The target was a DOMON-like domain-containing protein from Hyphomonadaceae, possibly a single domain of a longer chain: MPVTPIHLLHHPAHSSQDVDRVCFAIARAGSGAQLRIDLSGDISSLALPDGSGGARRDELWQHTCFELFLRPDGADAYYEFNFAPNGDWAAYAFSAYRKDGRDLDSPAPIIRTEKTLETLSVFVHLPELPMREAARLGPSAVIESKTGGLSYWALHQPTDKPDFHAAENFKIKLD

The starting design was a 75-residue helical minibinder: NKMKDVLEKAEELMKILEKVDPEAQEALVFAFGVLGYEGLIDYLEEIAEYYKKEGDEEEAEKWSEAAEKLKKLIQ

Backbone model:
């Protein structure tokens, strides 16, 4: 399994002067997965969720949040996981592009975050993936600056506005 | 001999993590690189606790044994 980092691209209309790089690395782990997320830049300039974390919460994307989409090969249906650096999380299922979104019955991920002045590293253990077949993955991120701006990071950036649900983002094989 | 001790511990760490899950070993080695021994031990224990709460004793044992072996490796 390659551990080569997957580098995300910022949306040109929503960039950040404080973030240099956002990368994901993903491996299967039993029936689940192990993720590494790396952000480099001026970490002290970022707004990070506070509090003890570990709760399932909606709308994490309004603040700094890392996301993973999974679509089983050949399916229209897909799943979305959100991970906040403080340990809050969410999981959703969709029957097709933005259709019938509902909470996914998923075990809570185990999230660990470490930061320095120049890096933020997030490690995620997903105890169970919602499917076992091969899939395409779409990693993405929303990064909030302390000055209030959001930058959007993904594998594909549409010309209009960010759209992490777009099928063009689902480029990474998970065999 | 300091270099020899470092290499022996690294070799044992690799074996411990491989026994948890060969597919996840490399990702867990990256986690070690950032978290250090104590951080990795805490992370493995939290994962083990999840499986224990779910009643998956076999999986819980794999993660908890790895944490215990790392504790012995570093005292």
């Amino acid at each position: 399994m390659p551990v080569t980092p997957i580098h995300l691209l910022h949306h040109p209309a929503h960039s950040s002067q404080d973030v240099d790089r956002v990368c994901f690395a993903i491996a299967r782990a039993g029936s689940g997965a192990q993720l590494r997320i790396d952000l480099s830049g001026d970490i002290s300039s970022l707004a990070l969720p506070d509090g003890s974390g570990g709760a399932r919460r909606d709308e994490l994307w309004q603040h700094t949040c890392f996301e993973l989409f999974l679509r089983p090969d050949g399916a229209d249906a897909y799943y979305e996981f959100n991970f906040a650096p403080n340990g809050d999380w969410a999981a959703y299922a969709f029957s097709a592009y933005r259709k019938d979104g509902r909470d996914l019955d998923s075990p809570a991920p185990i999230i660990r975050t470490e930061k320095t002045l120049e890096t933020l590293s997030v490690f995620v253990h997903l105890p169970e993936l919602p499917m076992r077949e091969a899939a395409r993955l779409g990693p993405s991120a929303v990064i909030e600056s302390k000055t209030g701006g959001l930058s959007y990071w993904a594998l594909h950036q549409p010309t209009d506005k960010p759209d992490f649900h777009a099928a063009e983002n689902f480029k990474i094989k998970l065999d | 001999n300091k270099m020899k001790d470092v290499l022996e511990k690294a070799e044992e760490l690799m074996k411990i993590l491989e026994k948890v899950d060969p597919e996840a070993q490399e990702a867990l080695v990256f986690a070690f690189g950032v978290l250090g021994y104590e951080g990795l031990i805490d992370y493995l224990e939290e994962i083990a606790e999840y499986y224990k709460k779910e009643g998956d004793e076999e999986e819980a044992e794999k993660w908890s044994e790895a944490a215990e072996k790392l504790k012995k490796l570093i005292q």

The site lay on the target's strands, which presented nonpolar side chains such as I110 and F123 among the polar Q34, R36, R112, E114 and H125. Target loops added V3, G30, P107 and P127. The binder met this surface mainly with its second and third helices.

Binding was never measured, and all structures and effects described here came from a model that predicts structure. Each mutant was made from, and compared with, the best design up to that point, called the parent. Residues belong to the binder unless marked as the target's.

The first mutant was D21R+I47L. D21, in a loop, lay against target A29 and formed a hydrogen bond to the backbone of target G30, while I47, in helix 3, rested on target I110 and H125. Predicted binding was reduced. The model could not place the mutant reliably, so its contacts were unknown. Reversing the loop's charge or moving the side-chain branch at position 47 could each have been responsible.

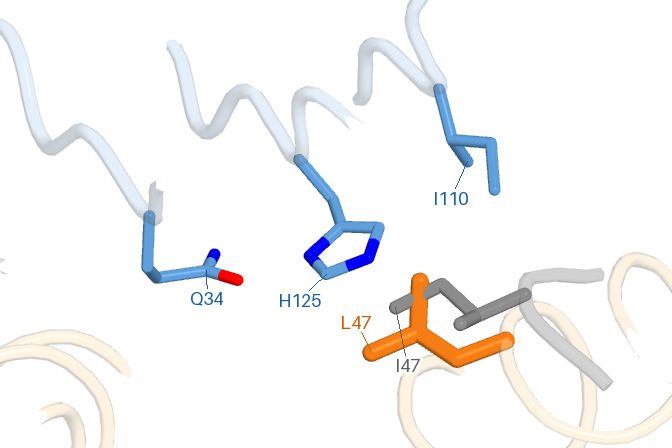
I47L beside target Q34, I110 and H125, with the old side chain in gray, the new one in orange and target residues in blue. These views use one predicted model apiece and draw its polar contacts as dashes; the text follows the consensus of the predictions, so the two can differ.

D21N+I47L altered the same loop contact with target A29 and G30, and the same packing on target I110 and H125. The predicted effect was negative, and the placement again uncertain. Asparagine keeps the shape of aspartate without its charge, so either that charge mattered or the shared I47L was costly.

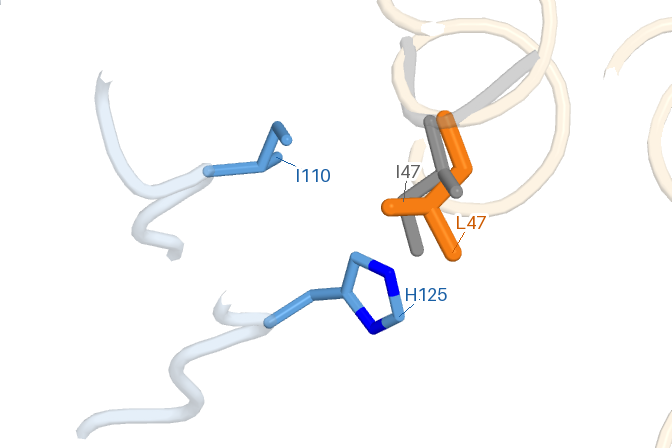
I47L, overlaid on the parent's pose, with target I110 and H125.

E26M replaced a helix 2 glutamate that leaned on target V3. Predicted binding was essentially unchanged. No dependable pose emerged, but a nonpolar side chain apparently offered no advantage beside this valine.

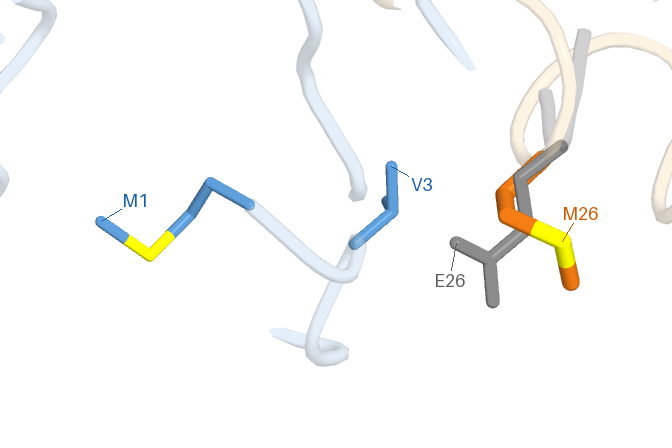
E26M near target M1 and V3.

Y50W enlarged a helix 3 ring that lay on target P107, I110 and P127. By the model, the mutant was about as likely to bind as the parent. Its contacts were unresolved, though aromatic rings generally pack well on proline and either ring may have served.

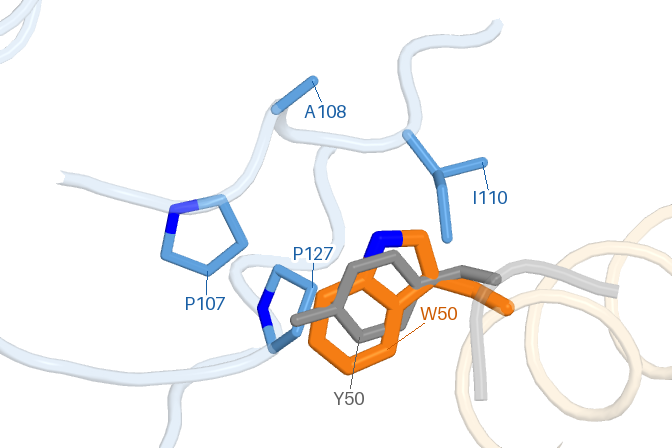
Y50W with target P107, I110 and P127.

L35Y put an aromatic ring in helix 2, where leucine had touched target E114 and F123. The predicted effect was negative. The model settled on no clear arrangement, but the longer, stiffer tyrosine may have fitted this space poorly.

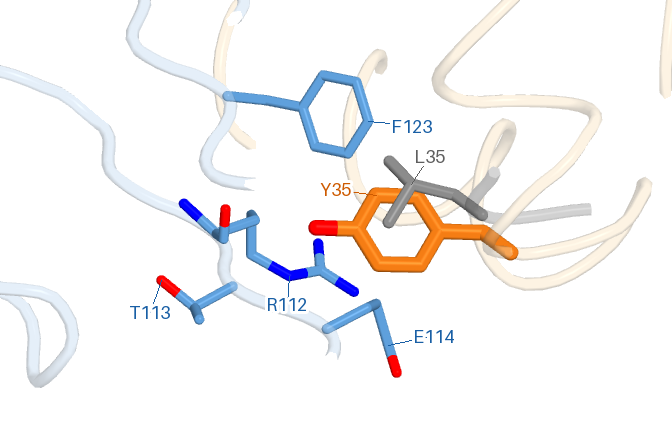
L35Y with target R112, E114 and F123.

Y51R changed a helix 3 tyrosine that hydrogen-bonded to target H125 and to the backbone of target P127, and also packed on that proline. The model judged the mutant less likely to bind, without locating it reliably. Arginine can donate hydrogen bonds, but probably could not replace a ring that both packed and held a hydroxyl in position.

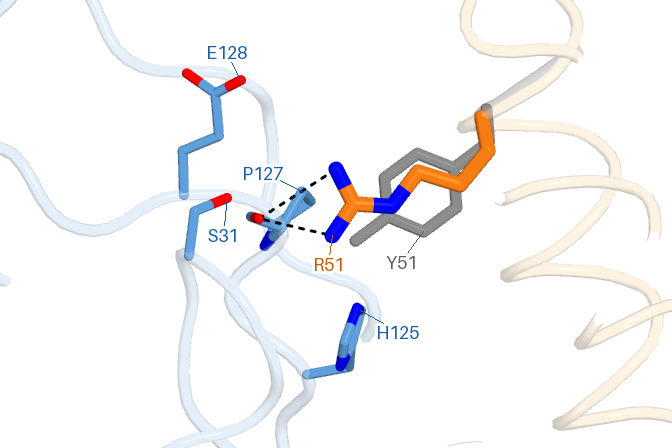
Y51R with target H125, P127 and E128.

L28N+I47L combined a change at the helix 2 leucine touching target Q34 with the change at the isoleucine on target I110 and H125. Predicted binding was reduced, and the pose was doubtful. Every mutant containing I47L had fared worse, which cast suspicion on it, although it was never tested alone. Losing nonpolar surface at position 28 could also have hurt.

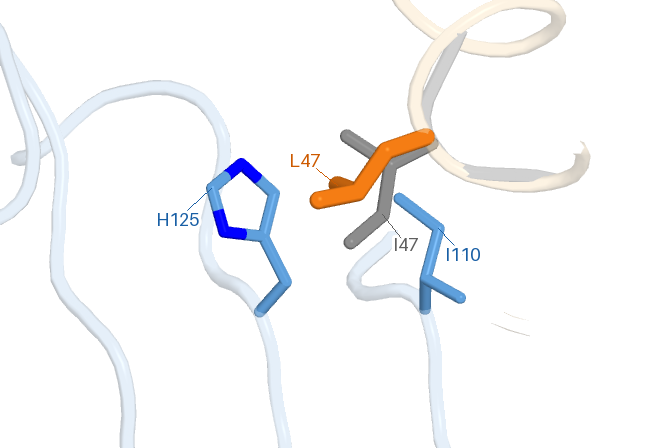
I47L from the L28N+I47L mutant, superposed on the parent's pose, with target I110 and H125.

In A27Q+D42S, the helix 2 alanine had packed on target Q34, and the helix 3 aspartate had only grazed target R112. The predicted effect was negative, with no trustworthy pose to explain it. Crowding a polar amide against the strands and removing an acid near an arginine were both plausible costs.

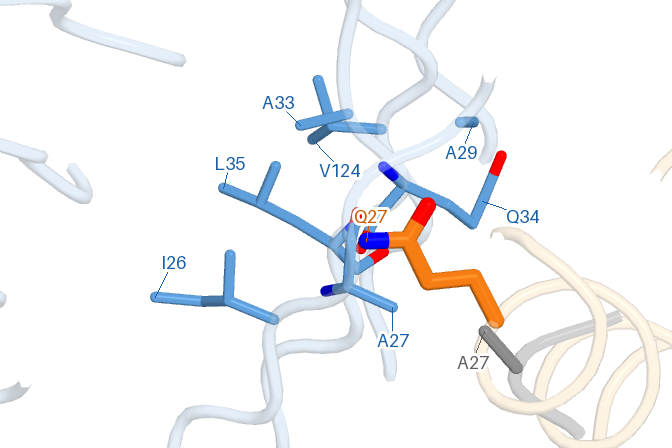
A27Q, placed on the parent's pose, near target I26, Q34 and L35.

E65N changed a helix 4 residue that had no persistent contact with the target. Predicted binding stayed about the same. The pose was uncertain, but the result suited a position away from the interface.

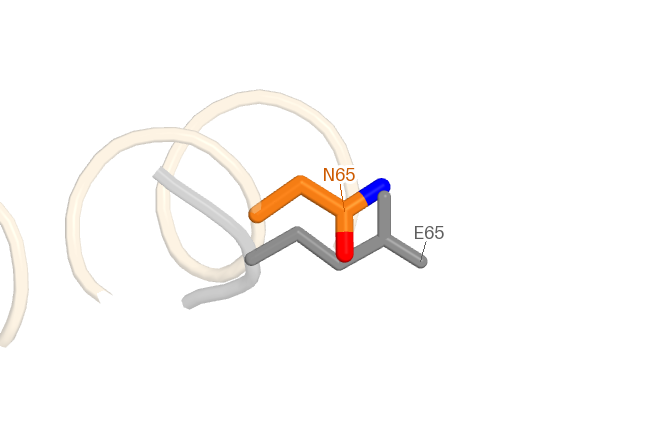
E65N, with no target residue near enough to draw.

E46F replaced a helix 3 glutamate that rested on target I110. This mutant was less likely to bind, by the model, and could not be positioned with confidence. Although phenylalanine can pack on isoleucine, the change removed a negative charge near target R112, which may have mattered more.

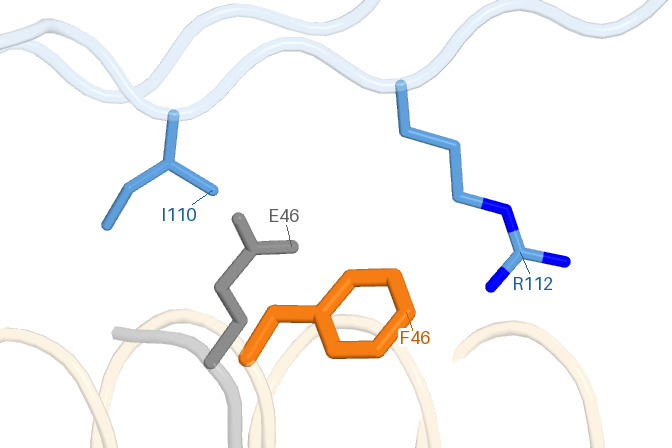
E46F with target I110 and R112.

E26Q+L35F changed the glutamate on target V3 and the leucine on target E114 and F123. Predicted binding was reduced, and the new contacts could not be established. Since position 26 had tolerated methionine and position 35 had fared badly with tyrosine, the ring was the likelier cause, though the pair did not prove it.

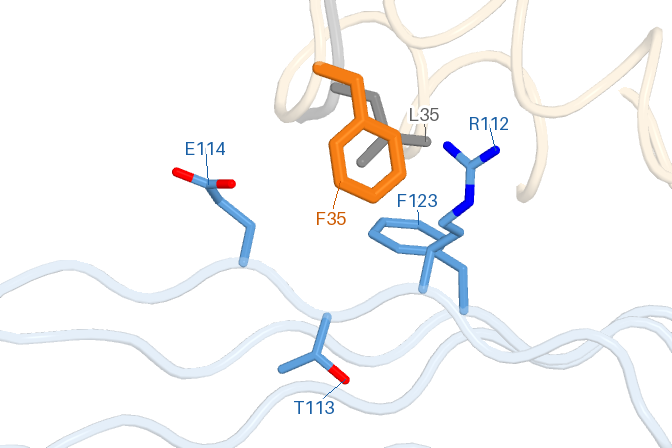
L35F with target R112, E114 and F123.

W63Y shrank a helix 4 ring that packed on target H125. The predicted effect was strongly positive, and this mutant became the parent. The tyrosine only brushed target A29 and H125, so its own contacts did not explain the gain. Perhaps the bulkier tryptophan had kept neighboring residues from settling against the target.

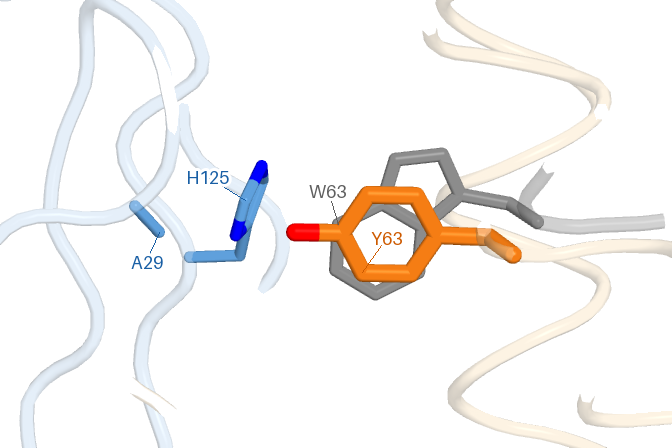
W63Y with target A29 and H125.

E11K, made on the W63Y parent, reversed the charge of a helix 1 residue with no lasting target contact. Predicted binding was effectively unchanged, and the parent was retained. The lysine also stayed clear of the target, and some added packing of D21 on target A29 brought no evident benefit.

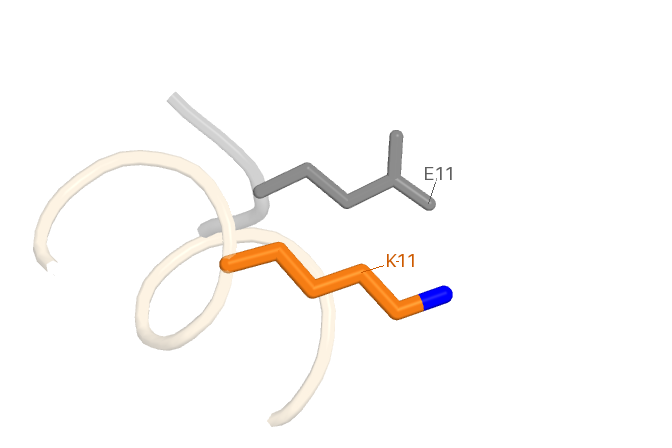
E11K, with no target residue within drawing range.

D42E lengthened the helix 3 aspartate, which in this parent made a backbone hydrogen bond with target R112. By the model, the mutant was far less likely to bind. The glutamate formed a salt bridge with that arginine in place of the hydrogen bond. Reaching it may have disturbed the close approach of the helix, and an attractive charge pair evidently did not guarantee a better interface.

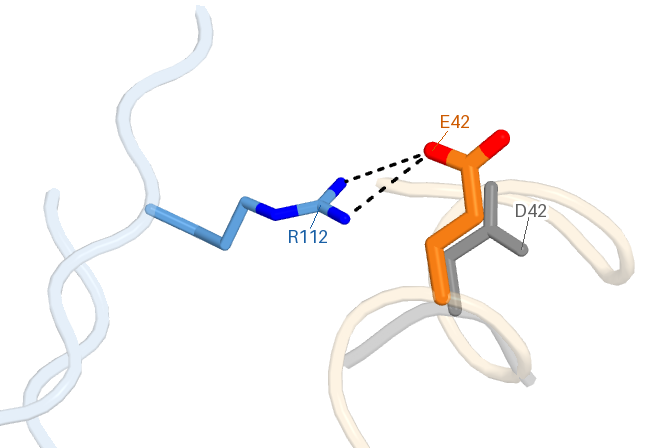
D42E with target R112.

F30Q+E49D replaced a helix 2 phenylalanine that packed on target R36 and a helix 3 glutamate with no regular target contact. Predicted binding was improved, and both changes passed into the new parent. Q30 made a backbone hydrogen bond with target R36, while D49 remained off the interface. A polar partner for the arginine was the likelier source of the gain, but neither change was tested alone.

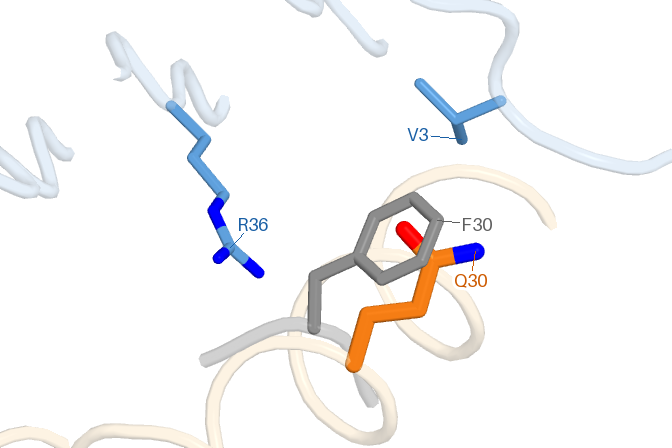
F30Q with target V3 and R36.

A27I enlarged the helix 2 alanine, which now only lightly touched target V3 and Q34. The model rated this mutant more likely to bind, and the change was kept. The isoleucine packed against target V3, A25, I26, Q34, L35 and F123, apparently filling a largely nonpolar hollow that the glutamine tried earlier may have suited less well.

Its neighbors also adjusted. Q30 traded its backbone hydrogen bond for packing and a side-chain hydrogen bond with target R36, A24 shifted from target A29 to target Q34, and E23 lost contact with target A27.

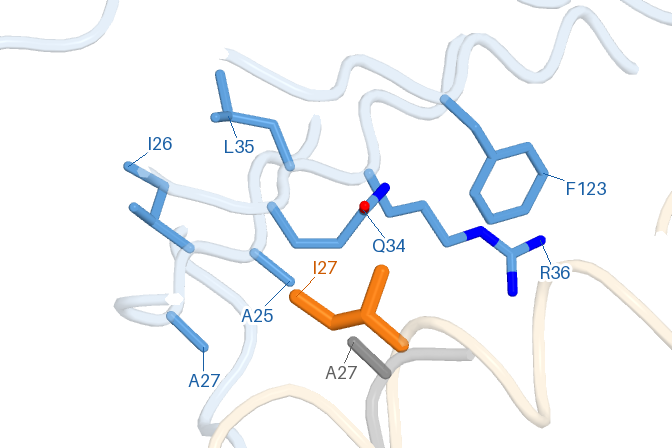
A27I among target A25, I26, Q34, L35 and F123.

The best design overall carried A27I+F30Q+E49D+W63Y. It had a confidently modelled interface and was predicted to be far more likely to bind than the starting design: NKMKDVLEKAEELMKILEKVDPEAQEILVQAFGVLGYEGLIDYLEEIADYYKKEGDEEEAEKYSEAAEKLKKLIQ

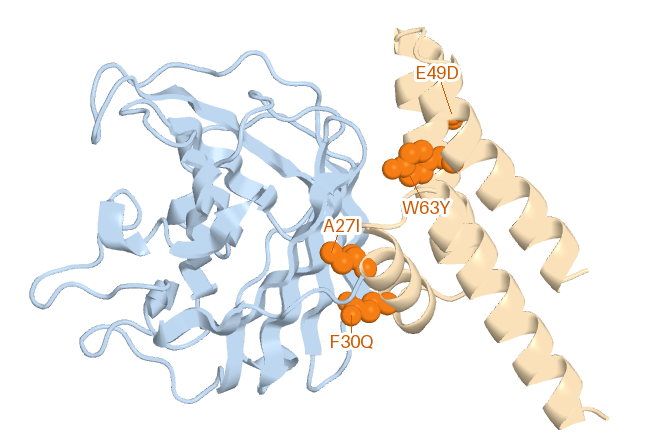
The final complex, with the target in pale blue, the binder in pale orange and the side chains that differ from the start as orange spheres.

For this target, the predictions favored aliphatic packing from helix 2, with isoleucine at position 27 and A31 and V34 beside it on target F123. They preferred leucine to a ring at position 35 and, with less certainty, polar glutamine at position 30 facing target R36.

Along helix 3, the favored design used Y43 to hydrogen-bond with target Q34 and the backbone of target H125, and I47 to cover target I110 and H125. It had an aromatic residue at position 50 against the target's prolines, and tyrosine at position 51 for both packing and hydrogen bonds. Near target R112, the model preferred the short aspartate at position 42 and the glutamate at position 46, which formed a salt bridge with it in the final complex. In helix 4, tyrosine at position 63 was strongly favored over tryptophan.

The predictions argued against glutamate at position 42, arginine at position 51 and aromatic rings at positions 35 and 46. Replacing D21, L28 or I47 also looked unfavorable, although those changes were seen only in pairs, while the changes away from the interface at positions 11 and 65 made little difference.